# Designing a minibinder against Parachela profilin, substitution by substitution

An isoleucine on one of profilin's strands gives this site its character: a greasy side chain on the surface, with a leucine nearby and arginines and a lysine around them. The target is the profilin from Parachela, and the binder is a 64-residue miniprotein. All structures and outcomes here come from prediction, with no affinity ever measured.

Target sequence: MSWQDYVNNNLLGTGTCTGAAIAGHDGNIWAEGGDIAGRVTQAELTKISNAFNDPSGFQADGVRIGGDRYIYLTSDGTVMRIKKGAGGAIIVKTGQAIILATYNDTIQPGQCSVVVEKLGDYLKSVGY

Starting binder: QSLDDLSLEEAERVYRDFLREFERARREGEFRFREISSVRNEEDFQDYLEYLEEVLERARRAAQ

Predicted structure:
Amino acid sequence: MSWQDYVNNNLLGTGTCTGAAIAGHDGNIWAEGGDIAGRVTQAELTKISNAFNDPSGFQADGVRIGGDRYIYLTSDGTVMRIKKGAGGAIIVKTGQAIILATYNDTIQPGQCSVVVEKLGDYLKSVGY
Amino acid sequence: QSLDDLSLEEAERVYRDFLREFERARREGEFRFREISSVRNEEDFQDYLEYLEEVLERARRAAQ
Repeated sequence: MSWQDYVNNNLLGTGTCTGAAIAGHDGNIWAEGGDIAGRVTQAELTKISNAFNDPSGFQADGVRIGGDRYIYLTSDGTVMRIKKGAGGAIIVKTGQAIILATYNDTIQPGQCSVVVEKLGDYLKSVGY
Repeated sequence: QSLDDLSLEEAERVYRDFLREFERARREGEFRFREISSVRNEEDFQDYLEYLEEVLERARRAAQ
């Protein structure tokens, strides 16, 4: 299963994510899809990866995804939650990857979180 | 501490304190939240409040 298959099937295909990306901790995009494809950048993803260790910059300035500003809500070192209007994003950091998924006002954030965290747990279990 | 891990009492306190800050912000016309300065306007306050409502609801269910 390719990285794009994970984005297409395990994230977007669940109906709980409107956009998705999987990247390395260096922000290099392995796959992307949905409403952030072609918009989210390596620089944005690198900042997100680093913020799991120190979210103070996001607390001060918010989080940019595809140039859109989200407010920082919370994180626990492995899962980060951010919000823009009735939508938002869930980010999970694994040993090698960042999984980013966006959702809109038709999706409960918890539904998106379950899907993203499940993929994150799987990737961790297979060495990623 | 993650907001996802709050007890009901903690969630109620965080929610109440934030409502007090939101009321102050509306009264004074300055939308600044010291803990998270990226919350910069009324819309940001409303977005954060909506998340705290979800946190509180989740904590209430867990306490039942």

The binder's N-terminal loop lies against target Thr74, Asp76 and Arg81. Its loop from Ile36 to Arg40 runs alongside target Gln59 and Ala60, and its second helix covers target Ile71 and Leu73. Each round alters the parent sequence, meaning the best binder so far, and only improvements are carried forward.

## Round 1: D47M

Binder Asp47, in the second helix, rests against target Lys83 and Gly85 and hydrogen bonds to the Gly85 backbone. Under D47M, predicted binding is essentially unaffected, so the parent sequence stays.

Methionine gives up the hydrogen bond but also reaches target Ile71 and Lys84. The extra packing may roughly repay the polar loss.

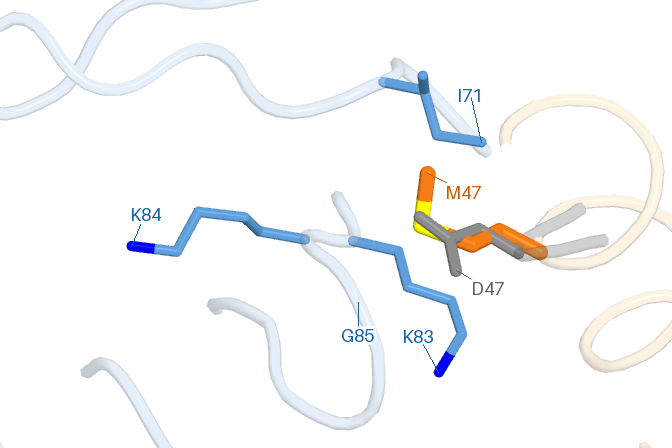
D47M beside target Ile71, Lys83, Lys84 and Gly85, with the old side chain gray, the new one orange and target residues blue. Throughout, dashed lines are the polar contacts of just the one model drawn; only those that persist from model to model count as bonds in the text.

## Round 2: S7P/D47Y

Binder Ser7 has no consistent partner, while Asp47 sits on target Lys83 and Gly85. For this variant, the prediction is a large loss relative to the parent sequence.

Pro7 stays off the target, and Tyr47 lies against target Lys83, Gly85 and Ala86. Binder Ser2 loses its hydrogen bond to target Thr74, and binder Glu50 its salt bridge to Lys83. Either a stiffened loop or the bulky ring could be responsible.

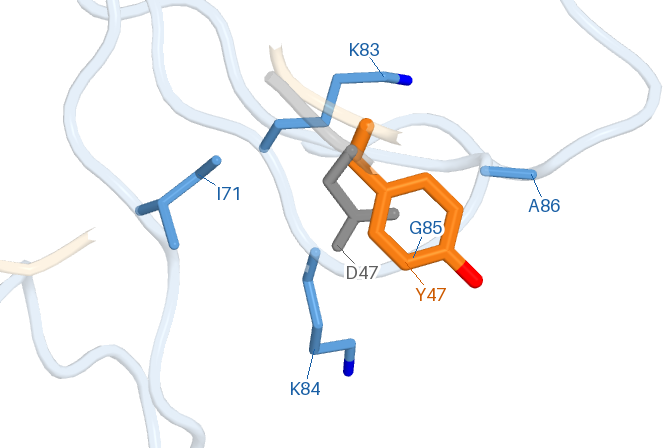
D47Y with target Ile71, Lys83, Lys84, Gly85 and Ala86.

## Round 3: S37G/Y51F

Binder Ser37 pairs backbones with target Gln59 and hydrogen bonds to the Ala60 backbone. Helical Tyr51 covers target Leu73, Thr74 and Arg81. S37G/Y51F is predicted to enhance affinity and becomes the parent sequence.

Gly37 keeps only the Gln59 pairing, and Phe51 keeps Leu73 and Thr74. Binder Ile36 and Ser38 give up some contact with Gln59, but Ser38 gains a hydrogen bond to the backbone of target Tyr72. Glycine may let the loop settle differently, and phenylalanine suits a leucine neighbor, but their contributions cannot be separated.

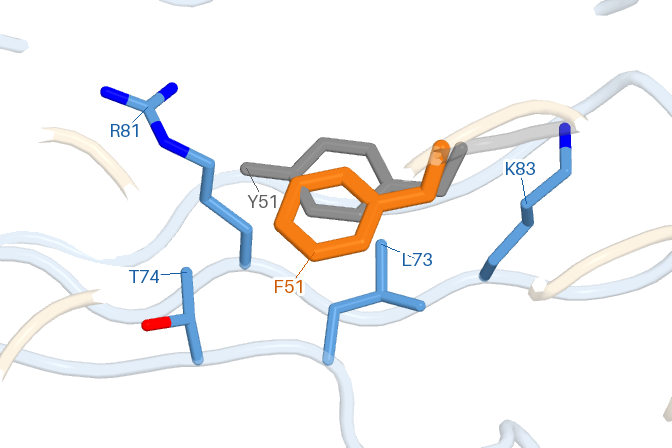
Y51F with target Leu73, Thr74, Arg81 and Lys83.

## Round 4: S2D/D44G

Binder Ser2 hydrogen bonds to target Thr74 and touches Asp76. Helical Asp44 forms a salt bridge with target Arg69 and leans on Ile71. Under S2D/D44G, modelled binding is far worse.

No reliable placement emerges for the binder. Both changes are plausible causes: Asp2 would put negative charge beside target Asp76, while Gly44 removes a salt bridge and tends to weaken a helix.

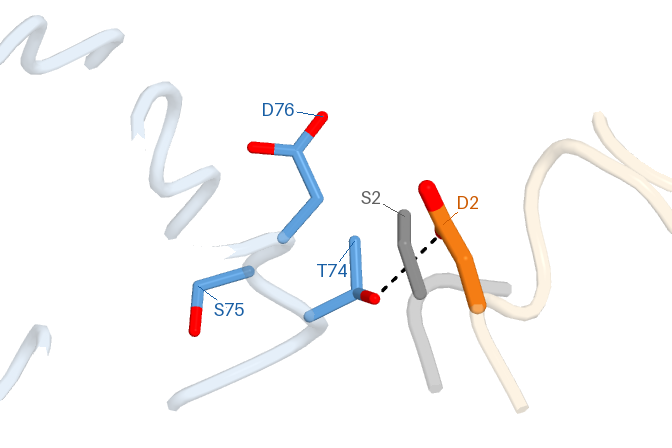
S2D with target Thr74, Ser75 and Asp76.

## Round 5: L3F/E50P

Binder Leu3 nestles against target Thr74 and hydrogen bonds to it through its own backbone. Glu50 pairs with target Lys83. The computed result for L3F/E50P is a steep loss against the parent sequence.

Phe3 only grazes target Leu73 and Thr74, Pro50 has no lasting contact, and binder Ser38 loses its bond to target Tyr72. Proline probably distorts the helix, and the ring may fit poorly at position 3.

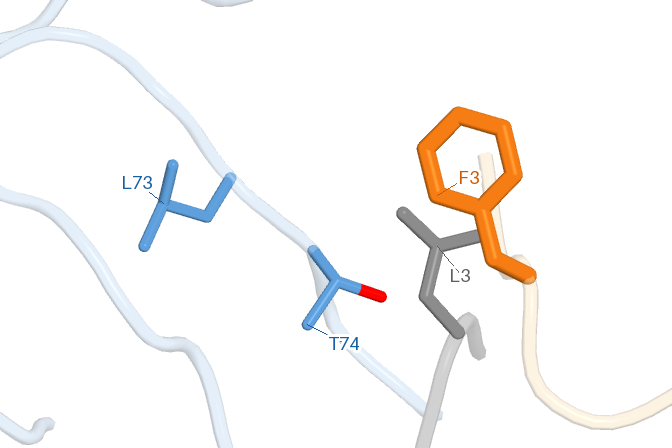
L3F with target Leu73 and Thr74.

## Round 6: D47S/E50Q

Both binder acids, Asp47 and Glu50, contact target Lys83, and Asp47 also bonds to the Gly85 backbone. D47S/E50Q is predicted to roughly preserve affinity, and the parent sequence is retained.

Ser47 keeps the Gly85 hydrogen bond, while Gln50 lies along Lys83 and hydrogen bonds to it. Neutral polar partners apparently serve this lysine about as well as charged ones.

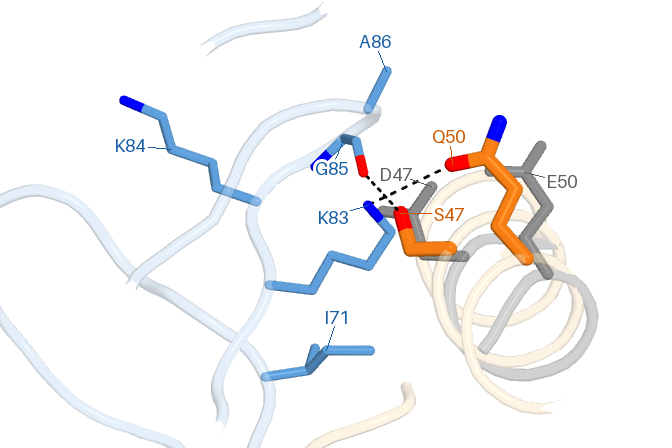
D47S/E50Q with target Ile71, Lys83, Lys84, Gly85 and Ala86.

## Round 7: I36N

In the parent sequence, binder Ile36 just brushes target Gln59 and Tyr72. Under I36N, binding is predicted to be much worse.

The binder no longer settles into a convincing position. Such light contacts do not explain so large an effect.

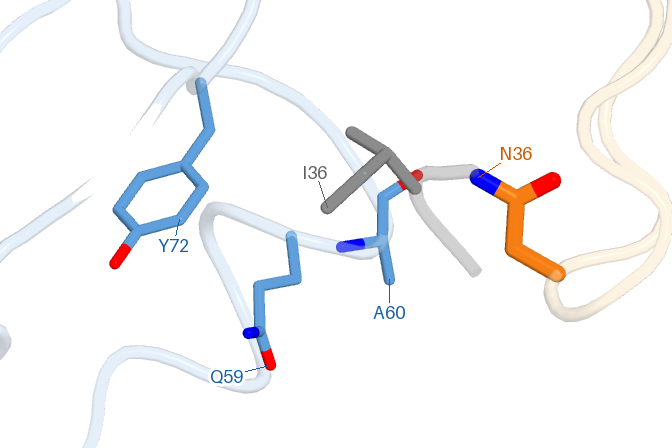
I36N, with the variant laid onto the earlier design's pose, near target Gln59, Ala60 and Tyr72.

## Round 8: S7N/G37S/F51Y

Binder Ser7 is off the interface, Gly37 pairs with the backbone of target Gln59, and Phe51 covers target Leu73 and Thr74. This variant's predicted result is a loss relative to the parent sequence.

Asn7 finds no regular partner. Ser37 regains target Ala60 and Tyr51 regains Arg81, but binder Ser38 lets go of target Tyr72. This is essentially round 3 reversed, which supports the Gly37/Phe51 pair without singling out either.

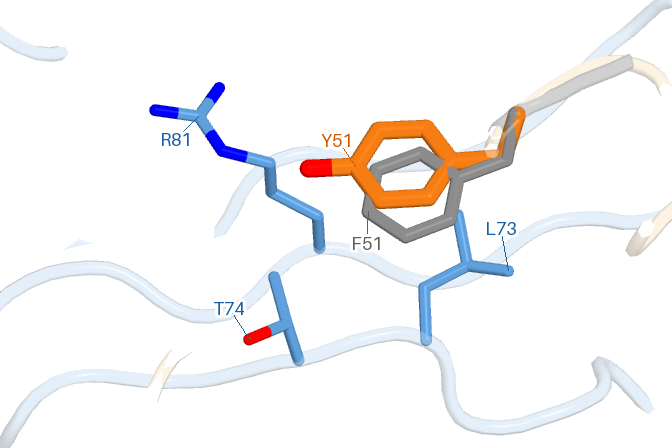
F51Y with target Leu73, Thr74 and Arg81.

## Round 9: S38N/D44F/E50Y

Binder Ser38 pairs backbones with target Gln59 and Ala60, hydrogen bonds to Arg69 and Tyr72, and touches Asp61 and Ile71. Binder Asp44 and Glu50 form salt bridges to target Arg69 and Lys83, respectively. S38N/D44F/E50Y is predicted to reduce affinity sharply.

The complex has no dependable arrangement. Enlarging a tightly surrounded serine while replacing the acids with rings offers several possible causes.

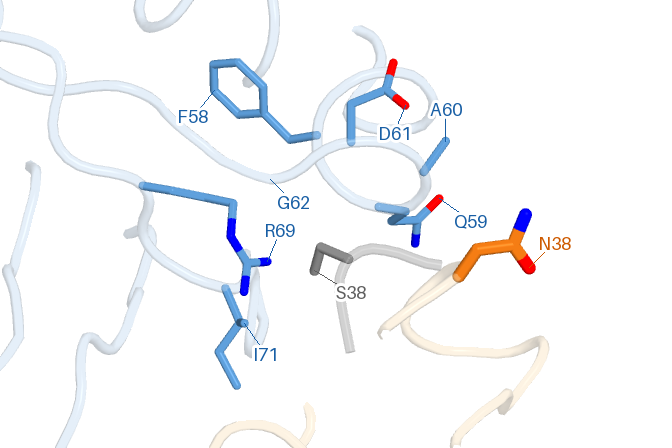
S38N, with the variant laid onto the earlier design's pose, among target Phe58, Gln59, Ala60, Asp61, Gly62, Arg69 and Ile71.

## Round 10: L3A/D47S

Binder Leu3 holds target Thr74, and Asp47 meets target Lys83 and Gly85. Under L3A/D47S, computed binding is far worse.

The binder shifts, putting Ala3 against target Trp3 and Ser47 in a hydrogen bond with target Lys118. Since Ser47 is tolerated in round 6, the missing leucine is the likelier cause, although that round also includes Gln50.

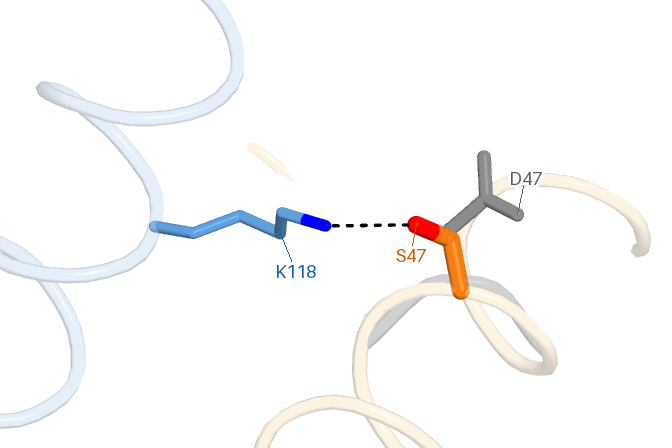
D47S near target Lys118, with the old binder laid onto the new pose.

## Round 11: D47I

Binder Asp47 still touches target Lys83 and bonds to the Gly85 backbone. For D47I, the prediction is a large loss relative to the parent sequence.

Ile47 contacts target Ile71, Lys83 and Gly85, without the hydrogen bond. Binder Tyr48 leaves Ile71, and binder Glu50 loses its salt bridge. The branched side chain may unsettle its neighbors in this background, but the contacts do not fully explain the contrast with methionine.

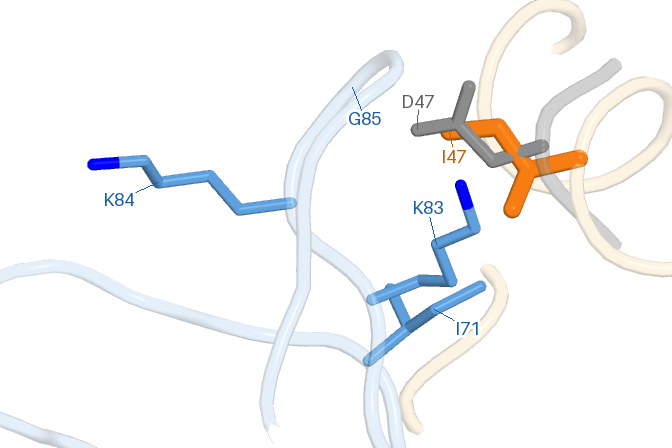
D47I with target Ile71, Lys83, Lys84 and Gly85.

## Round 12: G37V

Binder Gly37 contributes a backbone pairing with target Gln59. Compared with the parent sequence, G37V is predicted to reduce affinity greatly.

Val37 keeps that pairing, and binder Ile36 and Ser38 recover contacts with Gln59, but Ser38 loses target Tyr72. Serine at position 37 goes with the same trade, suggesting that a side chain here steers the loop away from Tyr72.

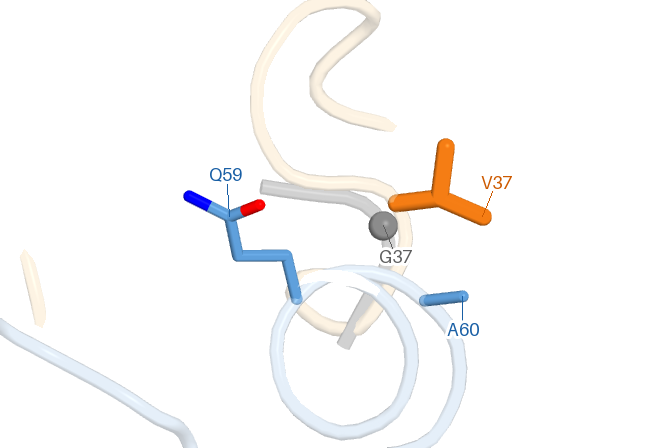
G37V with target Gln59 and Ala60.

## Round 13: L3Y

Binder Leu3 offers target Thr74 both side-chain packing and a backbone hydrogen bond. Under L3Y, modelled binding is much worse.

Tyr3 hardly reaches Thr74, binder Gln1 takes over the backbone bond, and binder Ser2 leaves target Asp76. As with phenylalanine, the ring seems unable to sit where leucine does.

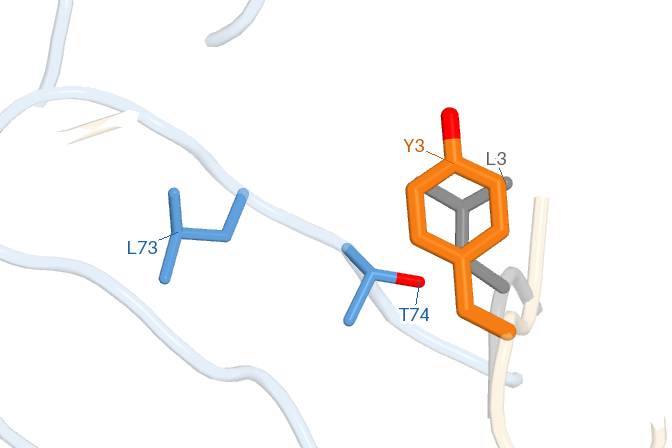
L3Y with target Leu73 and Thr74.

## Round 14: D44E

Binder Asp44 pairs with target Arg69 and rests on Ile71. The predicted result for D44E is a gain, making this variant the parent sequence.

Glu44 keeps both interactions, and binder Val39 now lies against Ile71, although binder Asp4 comes close to the like-charged target Asp76. Glutamate's longer reach and greater helix preference may allow a more comfortable salt bridge.

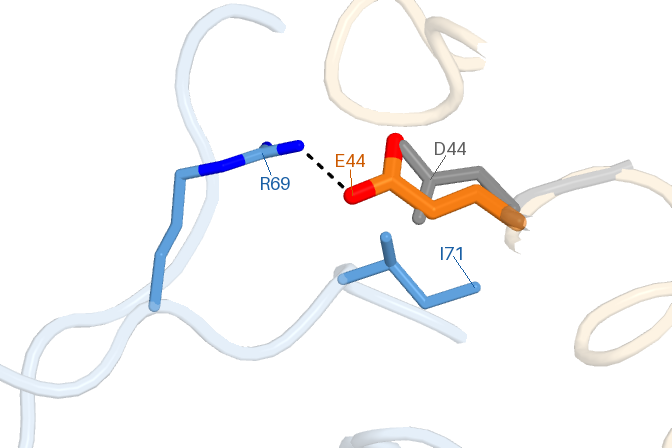
D44E with target Arg69 and Ile71.

## Round 15: S38E/Y48F/E50D

Binder Ser38 is tucked between the target's Gln59–Asp61 stretch and its Arg69–Tyr72 strand. Tyr48 covers target Ile71 and Leu73, and Glu50 pairs with Lys83. S38E/Y48F/E50D is predicted to reduce affinity substantially.

Phe48 keeps its packing, but Asp50 only skims Lys83. Glu38 retains just its backbone bonds to Gln59 and Arg69, and binder Gly37 loses its Gln59 pairing. A large acid near target Asp61 is a reasonable suspect, though it is not isolated here.

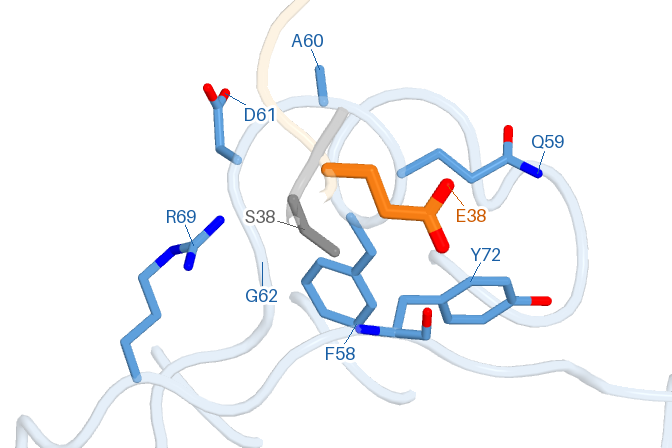
S38E with target Phe58, Gln59, Ala60, Asp61, Gly62, Arg69 and Tyr72.

## Round 16: S38E/F51Y

Binder Ser38 links target Gln59, Ala60, Arg69 and Tyr72, while Phe51 lies over target Leu73 and Thr74. Under S38E/F51Y, predicted binding is far worse.

No trustworthy binding mode remains. Earlier Tyr51 designs do dock, so suspicion again falls mainly on Glu38, which is probably too large for this spot.

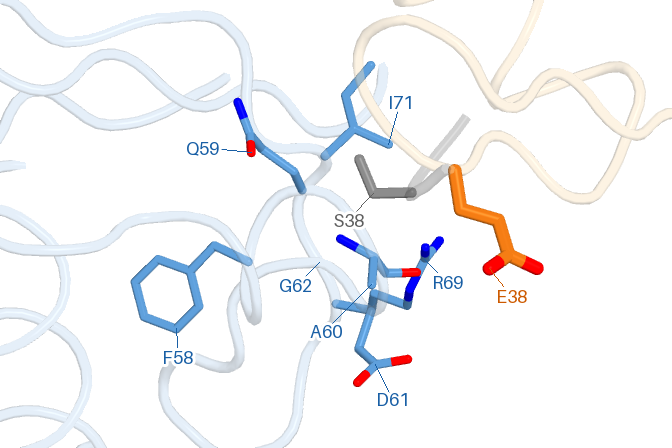
S38E with target Phe58, Gln59, Ala60, Asp61, Gly62, Arg69 and Ile71.

## Round 17: D4M/I36N/D47I

Binder Asp4 forms a salt bridge with target Arg81 but also sits near Asp76. Ile36 rests on target Tyr72, and Asp47 on Lys83 and Gly85. For D4M/I36N/D47I, the prediction is a gain over the parent sequence, and all three substitutions are kept.

Met4 lies against target Thr74 and Arg81, removing this position's like-charge encounter. Asn36 hydrogen bonds to the Tyr72 backbone, and Ile47 contacts Ile71, Lys83 and Gly85. Binder Ser38 releases target Ala60 and Asp61, and binder Tyr48 leaves Ile71.

I36N and D47I each fare badly alone in the earlier Asp44 background. Met4, Glu44 or their own pairing may change how they fit, but no variant tells us which.

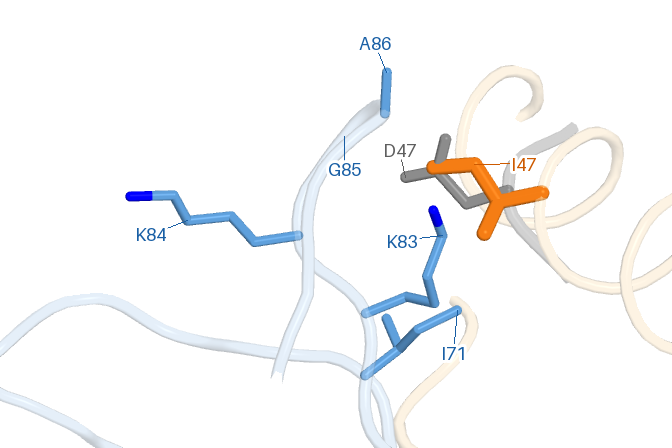
D47I with target Ile71, Lys83, Lys84, Gly85 and Ala86.

## The resulting binder

The best design overall carries D4M/I36N/S37G/D44E/D47I/Y51F. Its interface is confidently modelled, and it is predicted to bind far better than the starting sequence.

Final binder: QSLMDLSLEEAERVYRDFLREFERARREGEFRFRENGSVRNEEEFQIYLEFLEEVLERARRAAQ

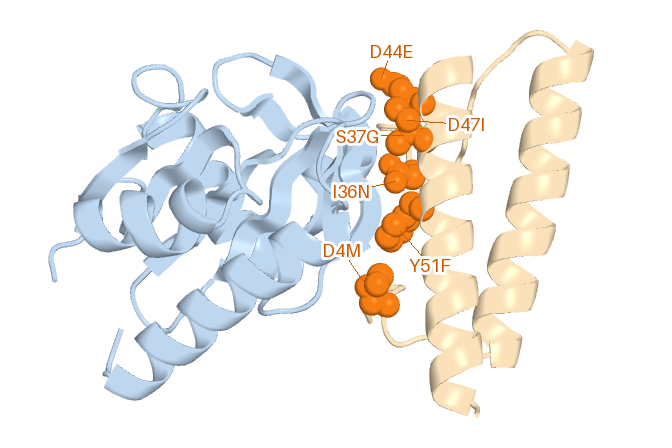
The whole final complex, with the target pale blue, the binder pale orange and side chains that differ from the start as orange spheres.

## What this profilin wants from a binder

The predictions favor nonpolar cover over target Ile71, Leu73 and Thr74, supplied by binder Val39, Ile47, Tyr48 and Phe51, with Leu3 and Met4 at the Thr74 end. They also favor an acid at binder position 44 facing target Arg69, preferably glutamate. Target Lys83 seems less demanding and does not appear to need a salt bridge.

In the binder's central loop, the favored arrangement is glycine at 37 and a small serine at 38, pairing with the backbone of target Gln59 and reaching that of Tyr72. Asn36 and Ile47 are favored only in the final combination, so neither should be assumed to transfer alone.

The predictions argue against tyrosine at binder position 3 and valine at 37. With less certainty, because other substitutions accompany them, they also discourage phenylalanine or alanine at 3, larger residues at 38, glycine or proline in the contacting helix, and added negative charge beside target Asp76.